The target is a phage tail assembly protein from Phyllobacteriaceae, or possibly one domain of it. Its binding site spans several helices and their adjoining loops, and the binder is an antibody Fv.

Target sequence: MRFDLRSPINRDDIHINTVVLRKPTLADRIALAKGFAGIEPTEDAKQGREMAVAMVARLCDLPPAAVRSMAIGDFRLITEAAIAALEGGNSNA

Starting design: VH: QVQLVQSGAEVKKPGSSVKVSCKASGGTFRRSVISWVRQAPGQGLEWMGWIFLLFLNKNYAQKFQGRVIITADESSNTAYMELNSLKSEDTAVYYCAKNPLVFDPEYGELGLKSSQIWGQGTMVTVSS VL: DIVLTQTPLSLPVSLGDQASISCRSSQSLSDSDGKSYLHWYLQKPGQSPKLLIYKVSKRASGVPDRFSGSGSGTDFTLKISRVEAEDLGVYFCSQRSRKGQTTFGAGTKLELK

Binder residues are marked HC (heavy chain) or LC (light chain), numbered sequentially along each chain; unmarked residues are the target's. All structures and binding changes come from computer prediction, not measurement. Each round is compared with the working design, the best so far.

## Round 1

Problem: Are HC arginine 30 to asparagine, leucine 54 to tyrosine, phenylalanine 55 to leucine and glycine 108 to leucine bad news for binding?

Solution: Yes, predicted binding suffers badly. Beforehand, HC Arg30 and HC Leu54 touch Glu87, while HC Phe55 nestles among Leu32, Met51 and Met55. The variant cannot be placed reliably, and no single substitution can be blamed.

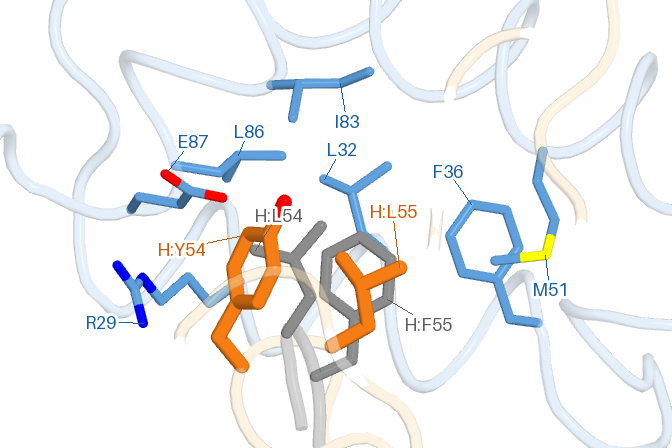
HC phenylalanine 55 to leucine and leucine 54 to tyrosine near Leu32, Met51 and Leu86, with old side chains gray, new ones orange and target residues blue. Here and below, any dashes link polar atoms that lie close in one sampled model; some don't hold up in repeat predictions, and the text doesn't count them.

## Round 2

Problem: With HC phenylalanine 52 to leucine, would the complex be more or less stable?

Solution: Much less stable, the model predicts. HC Phe52 rests on Pro41; with leucine, the binder's position becomes uncertain. A broad phenyl ring probably suits proline better than a branched chain does.

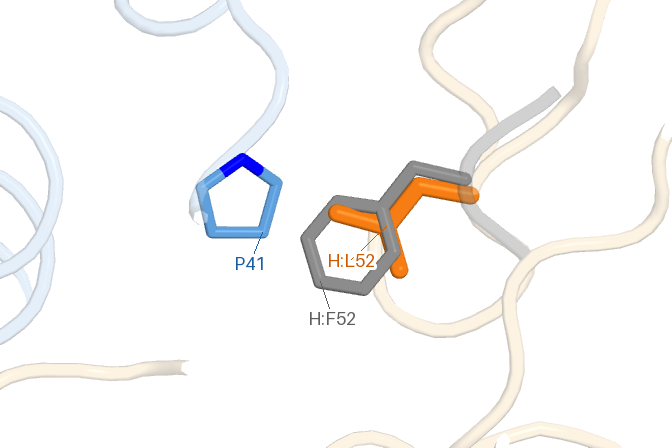
HC phenylalanine 52 to leucine beside Pro41.

## Round 3

Problem: True or false: HC threonine 28 to glycine, asparagine 57 to phenylalanine and leucine 101 to serine, with LC arginine 96 to asparagine, would favor binding.

Solution: False; they are predicted to disfavor it. No dependable pose emerges, but the new side chains cannot reproduce HC Asn57's hydrogen bond to the Phe36 backbone or LC Arg96's salt bridge with Glu40.

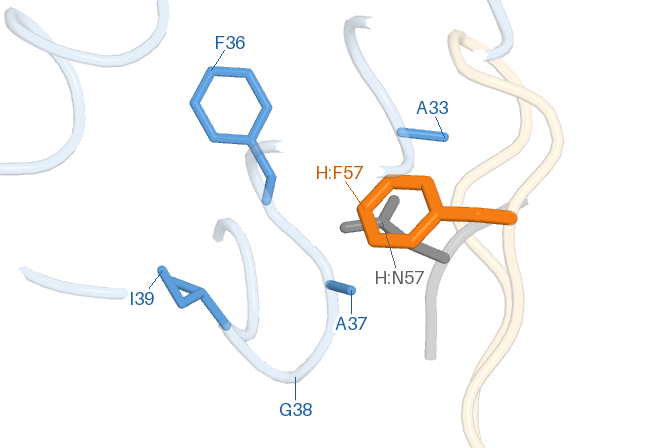
HC asparagine 57 to phenylalanine near Phe36 and Ile39.

## Round 4

Problem: Do HC arginine 31 to phenylalanine, phenylalanine 52 to histidine, leucine 54 to valine and phenylalanine 103 to tyrosine strengthen or weaken the complex?

Solution: They weaken the modelled complex greatly, leaving its arrangement unclear. HC Arg31 originally pairs with Glu87, and HC Phe103 lies along the helix from Phe75 to Glu80. Losing HC Phe52, already costly alone, may be enough.

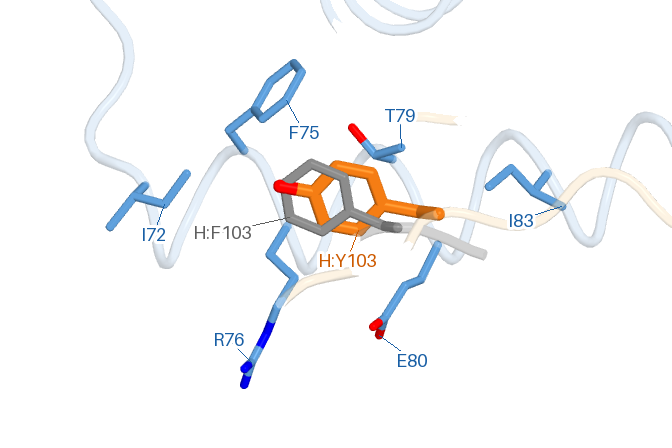
HC phenylalanine 103 to tyrosine near Phe75, Arg76 and Glu80.

## Round 5

Problem: Could HC leucine 56 to valine, asparagine 57 to tyrosine and leucine 112 to alanine, with LC arginine 96 to aspartate, weaken the interaction?

Solution: Yes, the prediction is weaker, with no trustworthy pose. HC Asn57's hydrogen-bonding amide is gone again, and LC Asp96 might repel Glu40, which the arginine attracts.

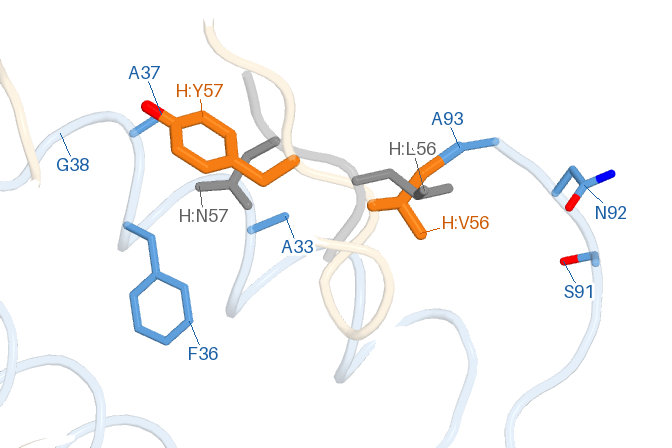
HC asparagine 57 to tyrosine and leucine 56 to valine near Ala33 and Phe36.

## Round 6

Problem: Is binding impaired by HC glutamate 109 to arginine?

Solution: Not at all; predicted binding is greatly enhanced, and this becomes the working design. In CDR-H3, HC Arg109 keeps the glutamate's contacts with Ala45 and Arg49 and adds Gly48. Elsewhere, HC Arg30 gains a hydrogen bond to the Leu86 backbone. Positive charge may suit the acidic Glu43 and Asp44 nearby, though the arginine forms no salt bridge.

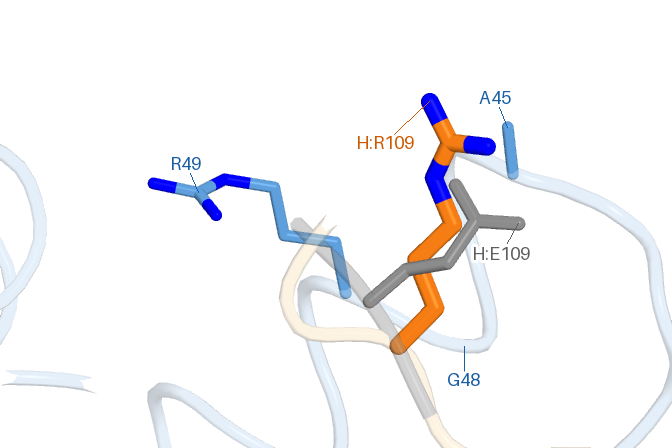
HC glutamate 109 to arginine beside Ala45, Gly48 and Arg49.

## Round 7

Problem: Are HC leucine 56 to isoleucine, phenylalanine 103 to histidine and proline 105 to phenylalanine, with LC arginine 96 to histidine, bad news?

Solution: Yes, computed binding falls sharply. HC His103 adds a hydrogen bond to Glu80 and HC Phe105 reaches Leu77, but the binder shifts. The lost Glu40 salt bridge and lost hydrogen bonds to Leu86 and Glu87 may outweigh those gains.

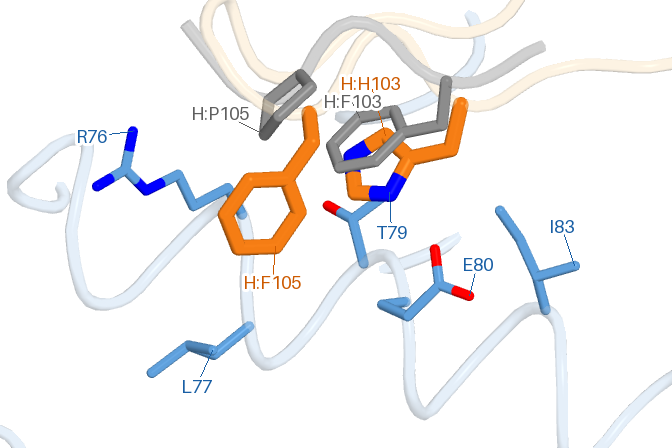
HC phenylalanine 103 to histidine and proline 105 to phenylalanine near Arg76, Leu77 and Glu80.

## Round 8

Problem: If HC phenylalanine 103 to leucine went in, would the complex be more or less stable?

Solution: About equally stable in the model, so the phenylalanine stays. Leucine gives up Arg76 but still covers Thr79, Glu80 and Ile83, suggesting that nonpolar bulk suffices here.

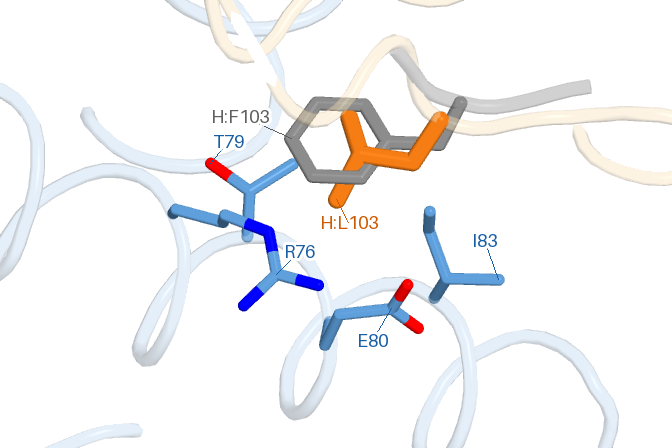
HC phenylalanine 103 to leucine near Arg76, Thr79 and Ile83.

## Round 9

Problem: True or false: HC leucine 54 to aspartate, phenylalanine 55 to isoleucine, glutamate 106 to lysine and leucine 112 to methionine would favor binding.

Solution: False; predicted binding is far poorer, and the pose is unresolved. HC Leu54 normally meets Ile83 and Leu86, greasy neighbors unlikely to welcome aspartate. Losing the HC Phe55 ring may add to the cost.

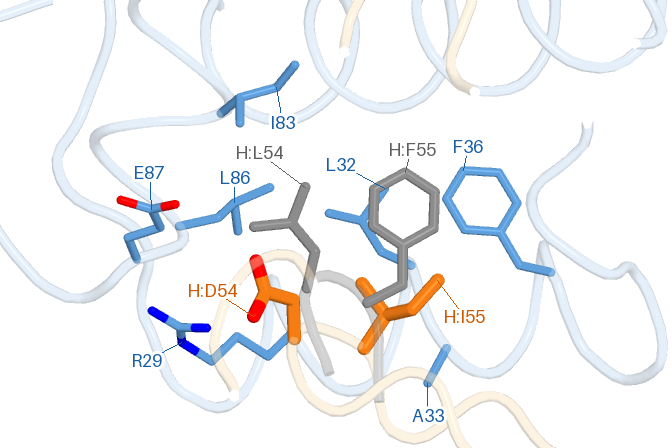
HC phenylalanine 55 to isoleucine and leucine 54 to aspartate near Phe36, Ile83 and Leu86.

## Round 10

Problem: Does HC leucine 112 to threonine strengthen or weaken the complex?

Solution: It strengthens the predicted complex and is carried forward. Leucine leans on Glu40 and Pro41, whereas threonine hydrogen-bonds to the Pro41 backbone. A small polar group seems to suit this loop, even though LC Arg98 loses its salt bridge with Asp44.

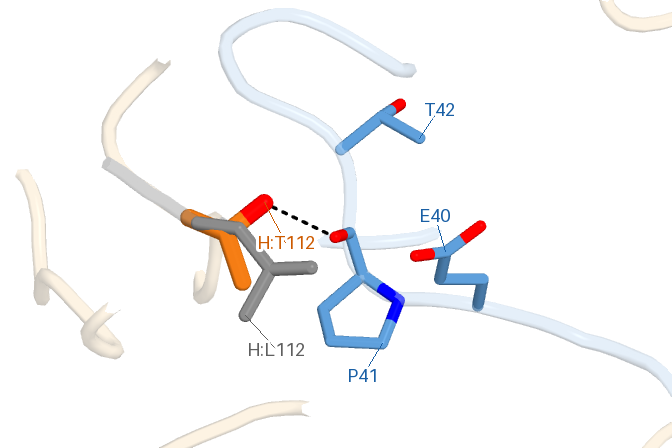
HC leucine 112 to threonine beside Glu40, Pro41 and Thr42.

## Round 11

Problem: Could HC phenylalanine 55 to glycine, leucine 56 to valine, asparagine 57 to threonine and glycine 111 to tyrosine weaken the interaction?

Solution: Yes, the model expects a large loss. HC Gly55 abandons the hydrophobic patch of Leu32, Phe36, Met51 and Met55. HC Thr57 still touches Phe36 but lacks asparagine's hydrogen bonds to the Phe36 and Ile39 backbone. Both losses in CDR-H2 plausibly contribute.

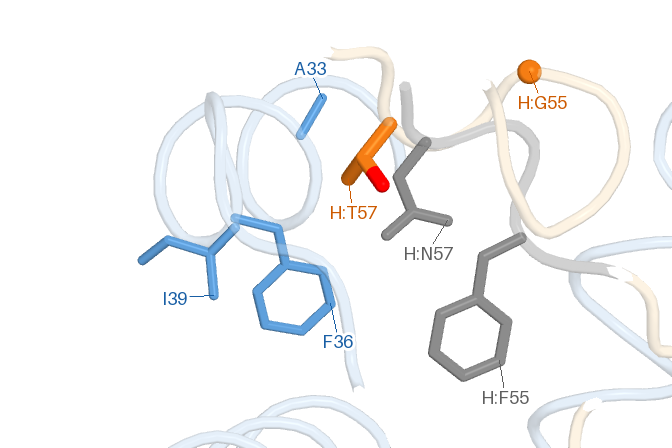
HC phenylalanine 55 to glycine and asparagine 57 to threonine near Phe36 and Ile39, with the old binder overlaid on the new pose.

## Round 12

Problem: Is binding impaired by LC tyrosine 37 to arginine?

Solution: Yes, predicted binding is impaired. The tyrosine only grazes Asp44, and arginine finds no lasting partner. LC Arg98 regains its salt bridge, but HC Thr112 loses its bond to Pro41, so the harm may be indirect.

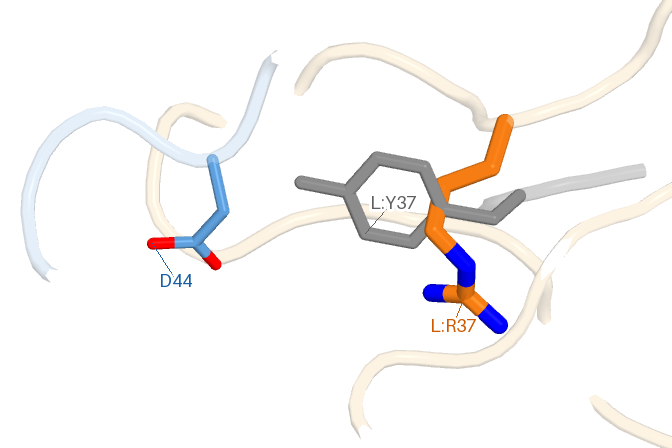
LC tyrosine 37 to arginine near Asp44.

## Round 13

Problem: Are HC arginine 31 to glutamine, tyrosine 107 to serine and glycine 108 to arginine, with LC aspartate 33 to glutamine, bad news?

Solution: No, good news: computed binding rises, and all four join the working design. HC Gln31 trades a salt bridge with Glu87 for a hydrogen bond from its backbone, and HC Phe29 and HC Arg30 add similar bonds. The HC Ser107 backbone bonds to Arg49, which the tyrosine only brushes. HC Arg108 reaches Ile72, Phe75 and the Met70 backbone, while LC Gln33 stays clear of the target. Credit cannot be divided among them.

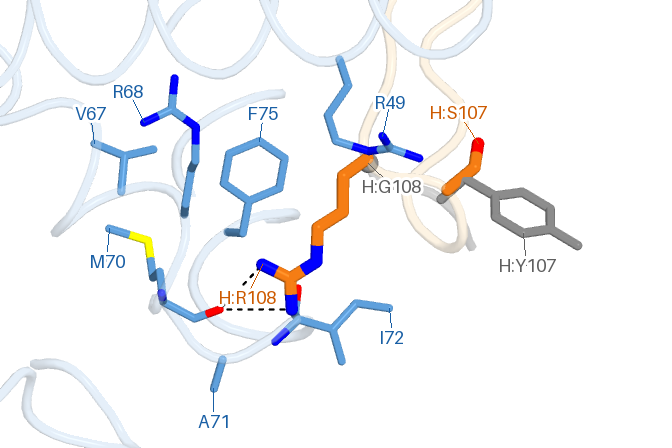
HC glycine 108 to arginine and tyrosine 107 to serine near Arg49, Met70 and Phe75.

## Round 14

Problem: If HC arginine 108 to glycine went in, would the complex be more or less stable?

Solution: About equally stable, by prediction, and the arginine stays. Glycine loses the Met70 hydrogen bond and the close fit against Ile72 and Phe75 at little cost, so the previous gain probably comes from the other substitutions.

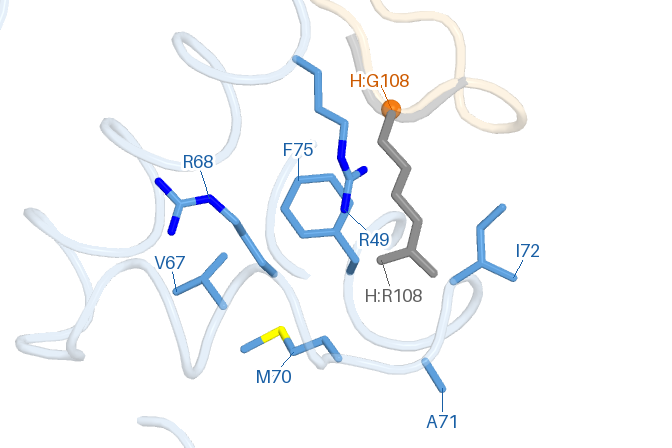
HC arginine 108 to glycine near Met70, Ile72 and Phe75.

## Round 15

Problem: True or false: LC tyrosine 37 to aspartate would favor binding.

Solution: False; modelled binding is essentially unaffected, and the tyrosine remains. It only skims Glu43 and Asp44, and aspartate seems too distant to be repelled by them.

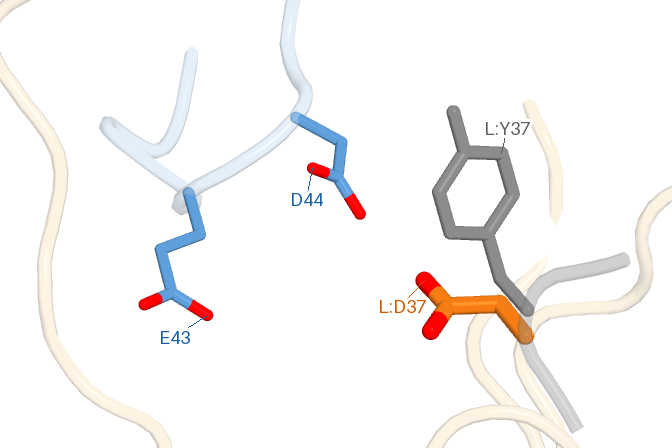
LC tyrosine 37 to aspartate near Glu43 and Asp44.

## Round 16

Problem: Do HC phenylalanine 52 to glycine, leucine 56 to glycine and arginine 108 to threonine, with LC arginine 96 to lysine, strengthen or weaken the complex?

Solution: They weaken it in the prediction. LC Lys96 preserves the Glu40 salt bridge, and HC Thr108 still touches Phe75. The glycines are likelier causes, giving up HC Phe52's contacts with Pro41 and Met51 and HC Leu56's with Arg29.

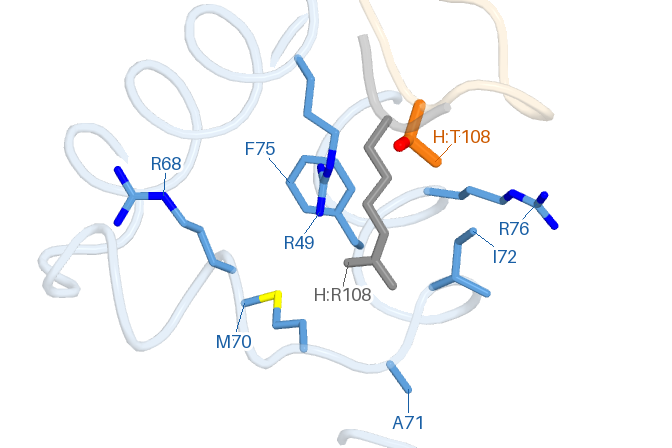
HC arginine 108 to threonine near Met70, Ile72 and Phe75.

## Round 17

Problem: Could HC phenylalanine 55 to leucine weaken the interaction?

Solution: Yes, it is predicted to. Leucine retains Leu32, Met51 and Met55 but misses Phe36, suggesting that this patch needs the ring's reach as well as its greasiness.

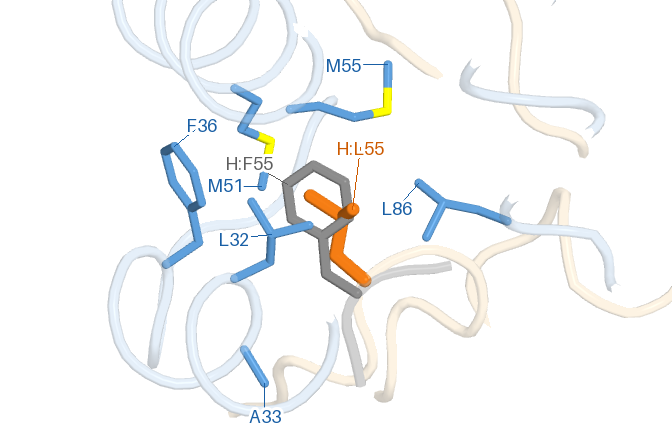
HC phenylalanine 55 to leucine among Leu32, Phe36, Met51 and Met55.

## Round 18

Problem: Is binding impaired by HC glutamine 31 to proline, leucine 54 to isoleucine, arginine 108 to glutamine and glycine 111 to proline?

Solution: Yes, predicted binding is severely impaired, and no credible pose remains. The prolines may distort the loops where HC Gln31 bonds to Glu87 and HC Gly111 passes Pro41, though neither is tested alone.

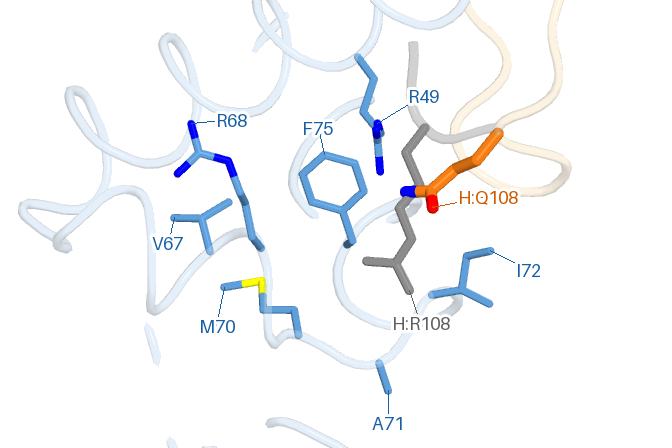
HC arginine 108 to glutamine near Met70, Ile72 and Phe75.

## What the predictions favor

The best design comes from round 13 and retains the substitutions from rounds 6 and 10. It is predicted to bind far better than the start, with a confidently modelled interface.

Final design: VH: QVQLVQSGAEVKKPGSSVKVSCKASGGTFRQSVISWVRQAPGQGLEWMGWIFLLFLNKNYAQKFQGRVIITADESSNTAYMELNSLKSEDTAVYYCAKNPLVFDPESRRLGTKSSQIWGQGTMVTVSS VL: DIVLTQTPLSLPVSLGDQASISCRSSQSLSDSQGKSYLHWYLQKPGQSPKLLIYKVSKRASGVPDRFSGSGSGTDFTLKISRVEAEDLGVYFCSQRSRKGQTTFGAGTKLELK

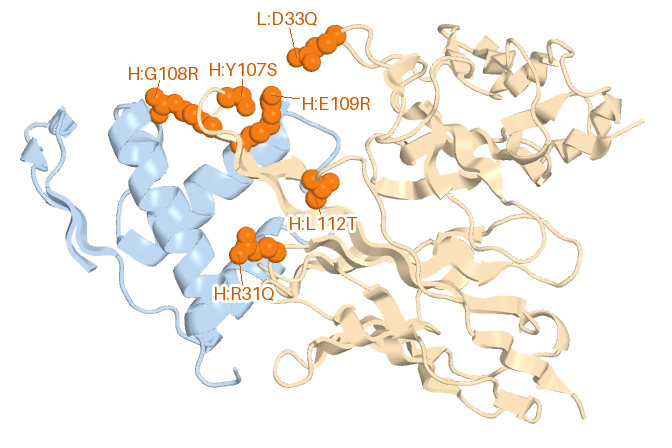
The final complex, with the target pale blue, the binder pale orange and side chains that differ from the start as orange spheres.

The predictions favor a hydrophobic CDR-H2, with HC Phe52 on Pro41 and Met51, HC Phe55 reaching Phe36, and HC Leu54 against Ile83 and Leu86. In CDR-H3, they favor arginine at HC 109 beside Gly48, threonine at HC 112 bonding to Pro41, and phenylalanine or leucine at HC 103. HC 108 does about equally well with arginine or glycine.

HC Asn57, a positive charge at LC 96 facing Glu40, and the CDR-H1 backbone bonds to Glu87 also look worth keeping, although that evidence comes from combined substitutions. The predictions argue against shrinking HC Phe52 or HC Phe55, placing arginine at LC 37 and, less certainly, adding prolines at HC 31 or HC 111.